# Mutating a nanobody against a response regulator receiver

The target is a response regulator receiver from Desulfurispirillum indicum, possibly one domain of a larger protein.

Target sequence: MEVEEILKNKSVLIVEDEPLTRQMLARILSFRVGEVIVAANGKEGLELFHSRNPDIILSDLEMPVMNGADMIRAIRQVSPDKPIVVITAFDDDEHLACEADCVLVKPIFKKELLGVLAAVAQKL

Starting nanobody: QVQLVESGGGSVQAGGSLRLSCAASGSFVLIHVFGWFRQAPGKEREGVAALITSSGRTYYADSVKGRFTVSLDNAKNTVYLQMNSLKPEDTALYYCAADFMILDNPLDPDEYDYWGQGTQVTVSA

Predicted starting complex, target first:
């Protein structure tokens, strides 16, 4: 099944504190997913997870208010199987040990991002 | 939300020159890559040139290397394609394209999400 077919009816919560990066990710996904939800930090991300029940969570780990690892641990306490993809600058440390379903290491290529999102969506 | 408008197409004799322009507009996140593409009648759209906005790195199809130059004016959000030593086989509808993300192949039209309407270039023998 093609990436576009898999994602077109999914909602994605993007958790990213850098405004330009957040807007870029939202725009790219708006061409592919049914709904894009944005949060500027882990606290907003957790609140929107509870209120909106997104199908997939895409989160940066390095955030100042509530980091992505802490947000993911809180989500896993409530929803152990929620599809979570993380973005990080680090490929070989504690960030890779978080409870995410998949880890994307910067720099992120467009095809890789969309492929990983589709892969985790198929586990639903 | 991103709008791309090409201009500068026209007719020219072989050996001549044209300069294509592509003005980008829309409220926005920084465009990462611009590409120039062309499609001759009965052929597939093919990559001509591309430019990475942050580094200035450029890419060219082998068929245009040394003859075409891509450049960017950040102040005007306008990318240019200078086409020198034009040949009849350069005749095509030329398109500007853009994307916000890192692409695997900046000359692959299938990787771009934003496209202009195209401008015709005709090179007579």
């Amino acid at each position: 099944m093609e990436v576009e077919e898999i994602l077109k009816n999914k909602s994605v919560l993007i958790v990213e504190d850098e405004p330009l990066t957040r807007q870029m990710l939202a725009r790219i996904l708006s061409f592919r997913v049914g709904e894009v939800i944005v949060a500027a930090n882990g606290k907003e991300g957790l609140e929107l997870f509870h209120s909106r029940n997104p199908d997939i969570i895409l989160s940066d780990l390095e955030m100042p208010v509530m980091n992505g690892a802490d947000m993911i641990r809180a989500i896993r306490q409530v929803s152990p199987d929620k599809p979570i993809v993380v973005i990080t600058a680090f490929d070989d440390d504690e960030h890779l040990a978080c409870e995410a379903d998949c880890v994307l290491v910067k720099p992120i290529f467009k095809k890789e991002l969309l492929g990983v999102l589709a892969a985790v969506a198929q586990k639903l | 939300q991103v709008q791309l408008v090409e201009s500068g197409g026209g007719s020219v004799q072989a050996g001549g020159s044209l300069r294509l322009s592509c003005a980008a507009s829309g409220s926005f996140v920084l465009i990462h890559v611009f590409g120039w593409f062309r499609q001759a009648p009965g052929k597939e759209r093919e990559g001509v040139a591309a430019l990475i906005t942050s580094s200035g790195r450029t890419y060219y199809a082998d068929s245009v290397k040394g003859r075409f130059t891509v450049s960017l004016d950040n102040a005007k959000n306008t990318v240019y394609l200078q086409m020198n030593s034009l040949k009849p086989e350069d005749t095509a509808l030329y398109y500007c394209a853009a994307d916000f993300m890192i692409l695997d192949n900046p000359l692959d039209p299938d990787e771009y999400d934003y496209w202009g309407q195209g401008t015709q270039v005709t090179v007579s023998a």

The site on the target combines helical residues (L20, Q23, M24, R27, I28, F31, R32, K110, K111 and L113) with loop residues P107, I108 and F109, so it mixes hydrophobic surface with positive charge. The starting nanobody meets it mostly through CDR3, its third binding loop. Numbering is sequential along each chain and follows no antibody scheme.

All structures and binding effects here, however plausible, are computed rather than measured. Each trial mutates the current lead, the best design so far, and is compared with it.

## Trial 1: V29F + T53I

Binder V29 in CDR1 rests against target Q23, while T53 in CDR2 has no lasting target contact. What do phenylalanine and isoleucine do in their places?

The modelled interaction gets stronger, and this variant becomes the current lead. F29 now touches target L20, I53 stays off the interface, and binder M101 gains target M24. The added hydrophobic contact may explain the gain, though neither mutation is tested alone.

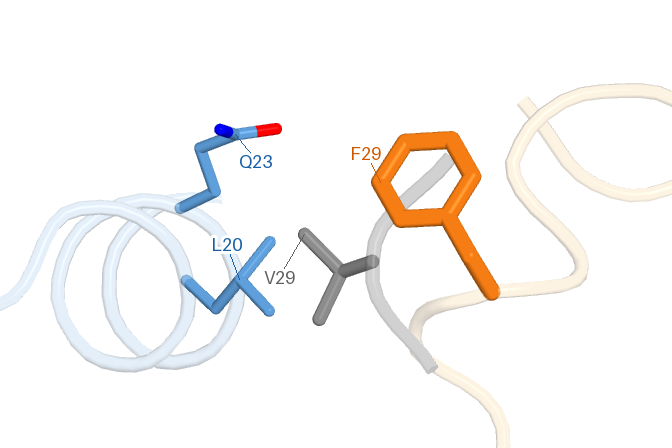
V29F near target L20 and Q23, with the old binder laid onto the new pose (old side chain gray, new one orange, target residues blue). Dashes in these pictures mark polar contacts in a single prediction; the text counts only contacts that most of the models share.

## Trial 2: S27A + F100I + E111R

Binder S27 grazes target R27, and F100 lies against target R27 and I28. Binder E111 makes a backbone hydrogen bond to target K110 and a salt bridge with K111. How do alanine, isoleucine and arginine compare?

Predicted affinity is far lower, and no reliable pose emerges. The charge reversal is a likely contributor, since it puts arginine beside two target lysines.

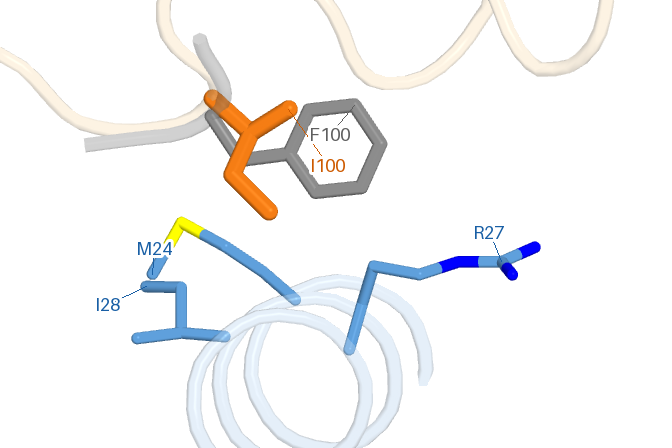
F100I with target M24, R27 and I28.

## Trial 3: D104T + D113Y

Binder D104 only brushes target F109 and K111, whereas D113 touches target F31 and forms salt bridges with R32 and K110. What if these aspartates become threonine and tyrosine?

The variant is a much poorer predicted binder, with no dependable placement on the target. Tyrosine cannot replace the salt bridges of D113, which is probably the larger loss.

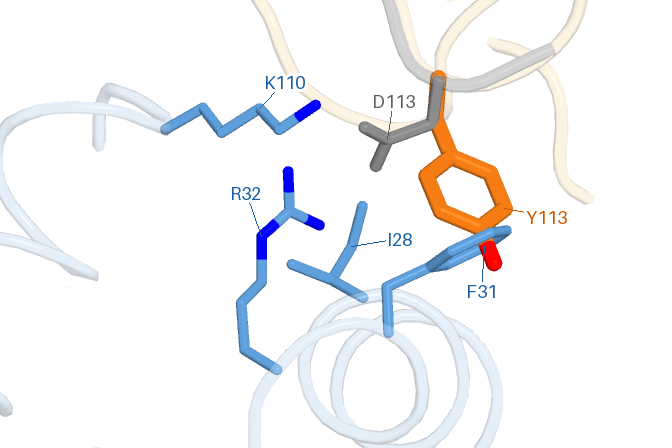
D113Y laid onto the earlier design's pose, with target I28, F31, R32 and K110.

## Trial 4: D99Q + F100E

Binder D99 pairs with target K110, and F100 covers target R27 and I28. What happens when glutamine and glutamate shift the negative charge one position along?

The modelled interaction gets far weaker. E100 touches target M24 and forms a salt bridge with R27, but Q99 only skims target I28 and K110. Binder L103 loses target K110, although binder D110 gains a backbone hydrogen bond to it and M101 reaches target F109. The new charge pair apparently cannot repay the loss of the old one and of a hydrophobic ring.

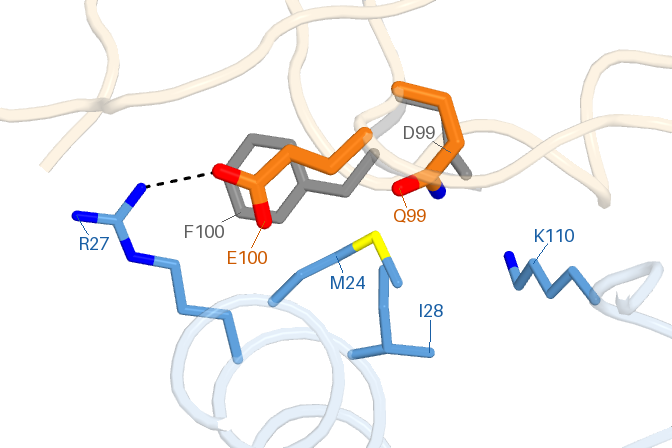
F100E and D99Q with target M24, R27, I28 and K110.

## Trial 5: S27T + E111R

Binder S27 sits at the edge of target R27, and E111 engages target K110 and K111. How does arginine at 111 fare with threonine at 27?

It is far inferior by the score, and its pose is uncertain. F100 is intact this time and serine to threonine is a mild change, so suspicion falls more firmly on E111R.

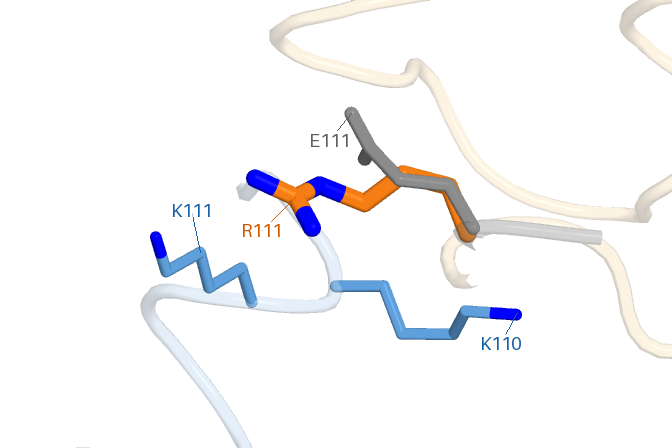
E111R with target K110 and K111.

## Trial 6: D104P + Y114D

Binder D104 lightly touches target F109 and K111, and Y114 leans on target F31. What follows from proline and aspartate here?

Predicted affinity is much lower, with no trustworthy pose. Aspartate removes an aromatic partner for target F31, and proline may distort CDR3. Either could be responsible.

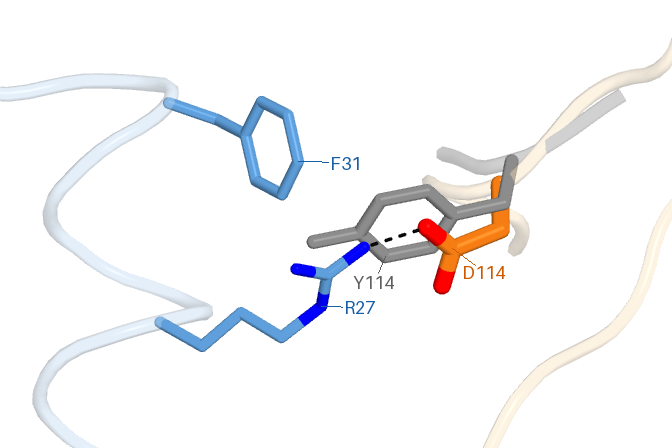
Y114D with target R27 and F31.

## Trial 7: M101D + I102Y + D104W

Binder M101 nestles among target M24, I28, I108, K110 and L113. Its neighbor I102 touches target P107 and F109 and shares a backbone hydrogen bond with K110, while binder D104 grazes F109 and K111. What do aspartate, tyrosine and tryptophan bring?

They give a far poorer predicted binder that cannot be placed with confidence. Putting a charge into methionine's largely hydrophobic surroundings is probably costly, though the two bulky rings may contribute.

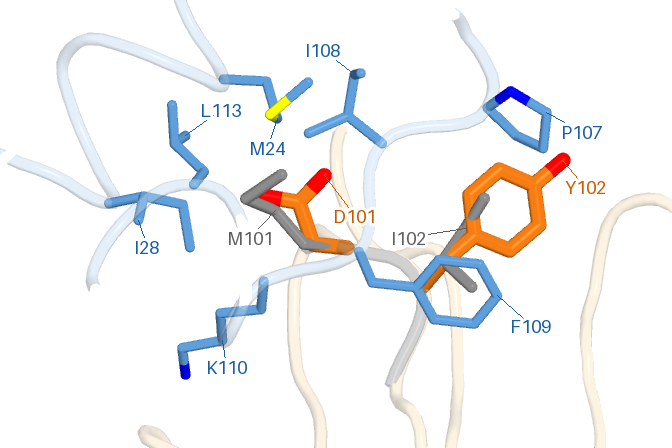
M101D and I102Y laid onto the earlier design's pose, with target M24, I28, P107, I108, F109, K110 and L113.

## Trial 8: F29V + F100L + I102L

Binder F29 touches target L20, F100 meets target R27 and I28, and I102 lies along target P107 and F109, bonded to the K110 backbone. What if 29 returns to valine and the other two become leucine?

Predicted affinity is higher, making this the current lead. L100 reaches target M24 as well as R27 and I28. L102 keeps target F109 and the backbone bond, while V29 only brushes target L20. Leucine may fit the helix better at 100, but the three effects cannot be separated.

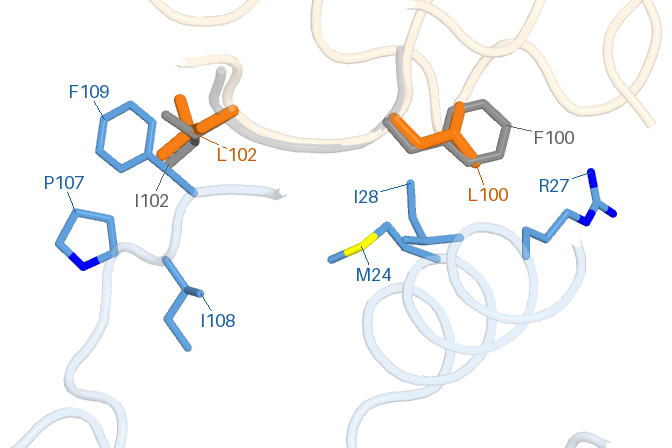
I102L and F100L with target M24, R27, I28, P107, I108 and F109.

## Trial 9: F34V + P106D

Neither binder F34 in CDR1 nor P106 in CDR3 holds a steady contact with the target. Does changing them to valine and aspartate matter?

The variant is superior by the score, and both mutations are carried forward. Neither new residue settles against the target, so the contacts do not explain the gain. An effect on loop shape or overall charge is possible.

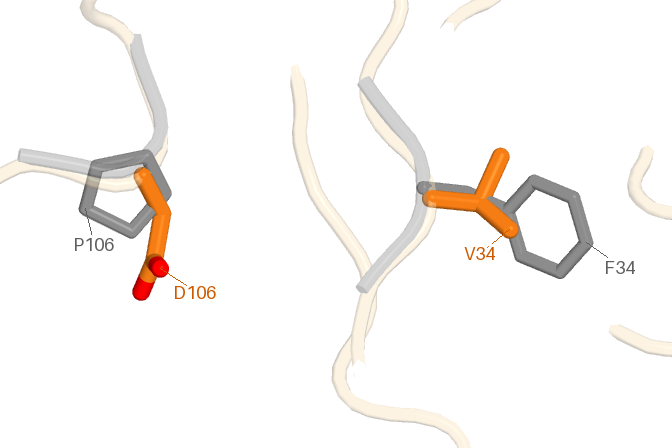
F34V and P106D, with no target residue close enough to draw.

## Trial 10: S54A + D99G + E111L

Binder S54 has no regular target partner, while D99 and E111 form salt bridges with target K110 and K111, respectively. How do alanine, glycine and leucine perform?

The modelled interaction gets much weaker, and no convincing pose remains. Removing two acidic partners of the target lysines is the likeliest cause, and glycine may also loosen the loop.

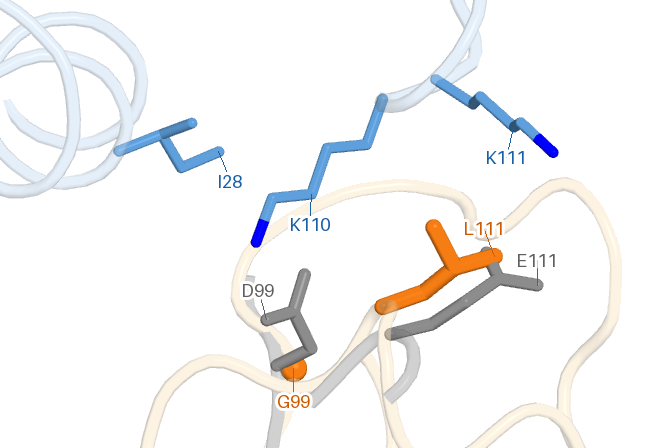
E111L and D99G with target I28, K110 and K111.

## Trial 11: L30S + L102W + D104Y

In the current lead, L30 touches target L20, Q23 and R27, L102 spans target P107, I108 and F109, and D104 meets target K111. What comes of serine in CDR1 and two aromatic rings in CDR3?

Predicted affinity is far lower. S30 only skims target Q23 and R27, and binder V29 loses target L20. W102 keeps its backbone bond to target K110 but rests on F109 alone, while Y104 touches target F109 and K111. The rings seemingly fail to make up for the packing lost along the target's helix and loop.

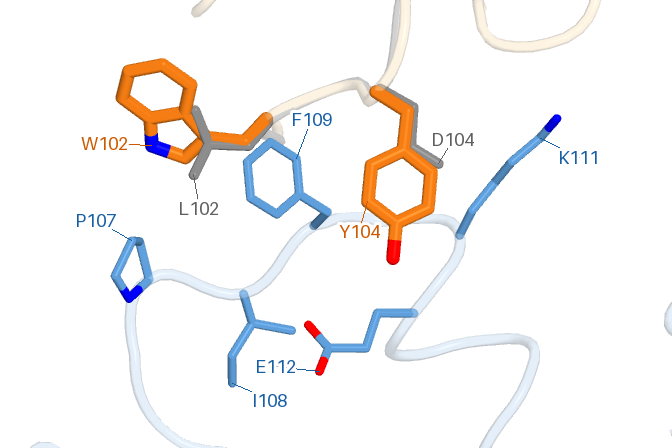
L102W and D104Y with target P107, I108, F109, K111 and E112.

## Trial 12: L103W + E111Y + D113Y

Binder L103 rests on target K110, E111 pairs with target K111, and D113 bridges target R32 and K110. What happens when all three turn aromatic?

The result is far inferior by the score and lacks a reliable pose. Lost salt bridges are again a plausible reason, perhaps compounded by crowding.

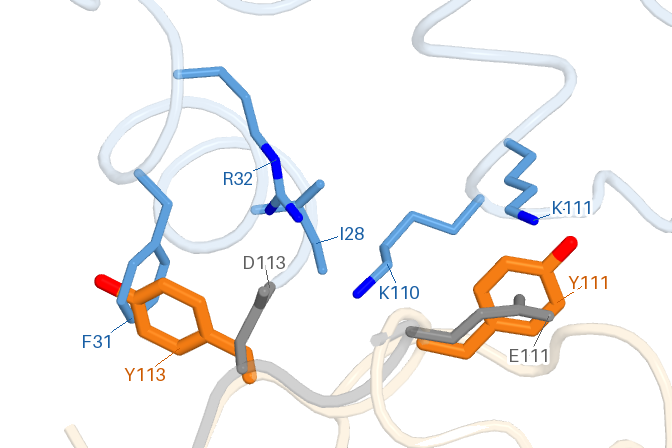
D113Y and E111Y laid onto the earlier design's pose, with target I28, F31, R32, K110 and K111.

## Trial 13: L100M + M101L

Binder L100 contacts target M24, R27 and I28, and M101 contacts target M24, I28, I108, K110 and L113. What if the two trade side chains?

The swap makes a much poorer predicted binder. M100 keeps the same partners and binder L30 gains target M24, but L101 no longer reaches target I108 or L113. This suggests that methionine's long, unbranched chain at 101 goes where leucine cannot.

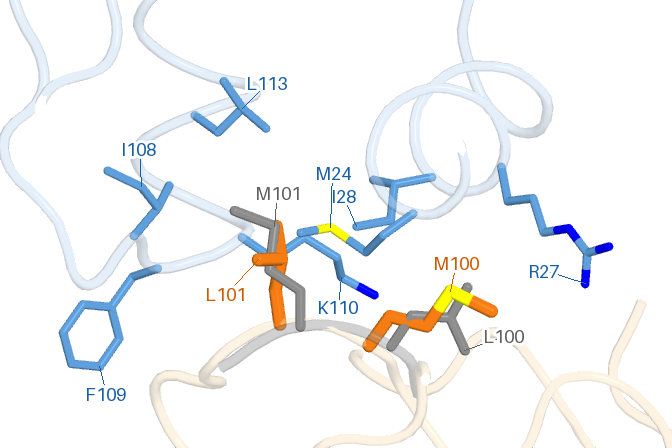
M101L and L100M with target M24, R27, I28, I108, F109, K110 and L113.

## Trial 14: L100F + Y114W

Binder L100 sits across target M24, R27 and I28, and Y114 touches target F31. How does the site respond to the larger phenylalanine and tryptophan?

The modelled interaction gets far weaker. F100 misses target I28, while W114 spreads over target R27, I28 and F31. The rings may compete for room near I28. Earlier leads carried F100, so tryptophan or the pairing may matter more than phenylalanine alone.

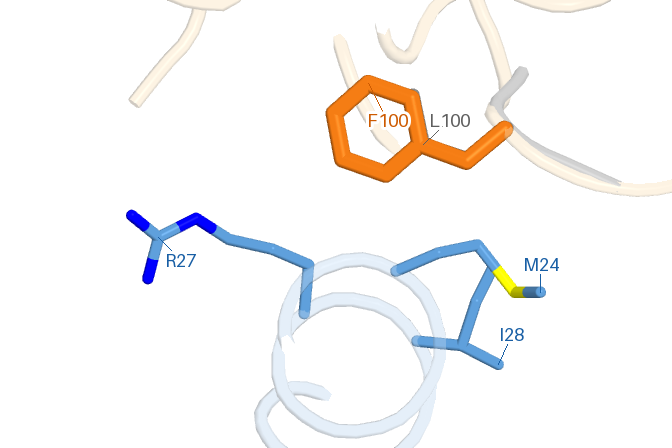
L100F with target M24, R27 and I28.

## Trial 15: L30F + L103E + Y114S

Binder L30 lies against target L20, Q23 and R27, L103 against target K110, and Y114 against target F31. What do phenylalanine, glutamate and serine change?

Predicted affinity is much lower, and the pose is unresolved. Glutamate could in principle pair with the lysine, but lost packing at 103 and 114, or extra bulk at 30, may outweigh that.

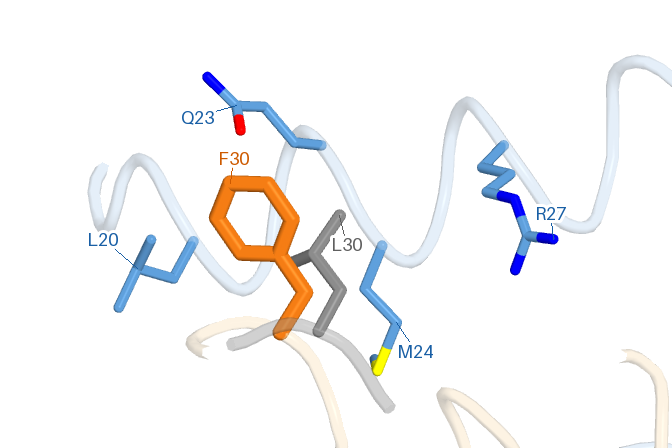
L30F with target L20, Q23, M24 and R27.

## Trial 16: L102P + Y114K

Binder L102 covers target P107, I108 and F109 and hydrogen bonds to the K110 backbone, while Y114 meets target F31. Where do proline and lysine take the design?

It is far inferior by the score, with no credible pose. Proline has no backbone NH and may disrupt the pairing with target K110. Lysine replaces an aromatic contact with positive charge near an already basic surface.

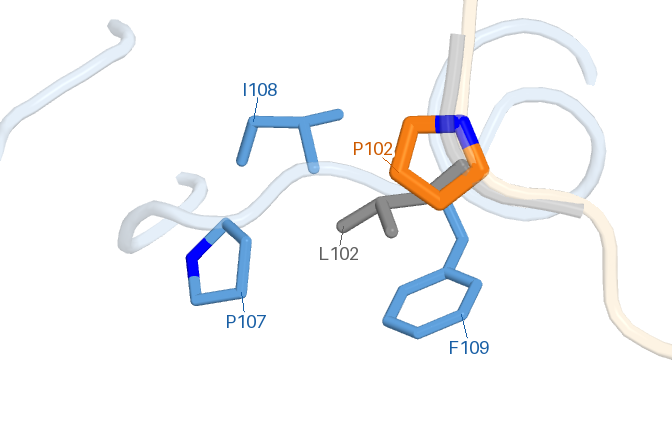
L102P with target P107, I108 and F109.

## The final design: F34V + T53I + F100L + I102L + P106D

The best design comes from trial 9. It is a far better predicted binder than the starting nanobody, and its interface is modelled with confidence.

Final sequence: QVQLVESGGGSVQAGGSLRLSCAASGSFVLIHVVGWFRQAPGKEREGVAALIISSGRTYYADSVKGRFTVSLDNAKNTVYLQMNSLKPEDTALYYCAADLMLLDNDLDPDEYDYWGQGTQVTVSA

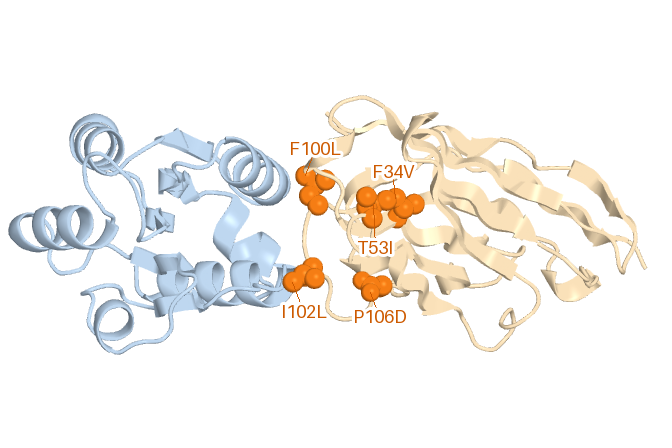
The final complex, with the target pale blue, the binder pale orange and side chains that differ from the start as orange spheres.

## What this target wants from a binder

The predictions favor a hydrophobic CDR3 center of moderate bulk. Binder L100 covers target M24, R27 and I28, and the flexible M101 reaches target I108 and L113. L102 lines the target loop and bonds to the K110 backbone, with L103 resting on the same lysine. On the flanks, binder V29 and L30 cover target L20, and Y114 gives target F31 an aromatic partner.

They also favor acidic residues facing the positive charges: binder D99 for target K110, E111 for target K111, and D113 for target R32 and K110.

Because mutations always come in groups here, each preference is an inference. Still, the predictions argue against removing or reversing those charges, shortening or charging 101, placing proline or large rings at 102, and replacing the tyrosine at 114.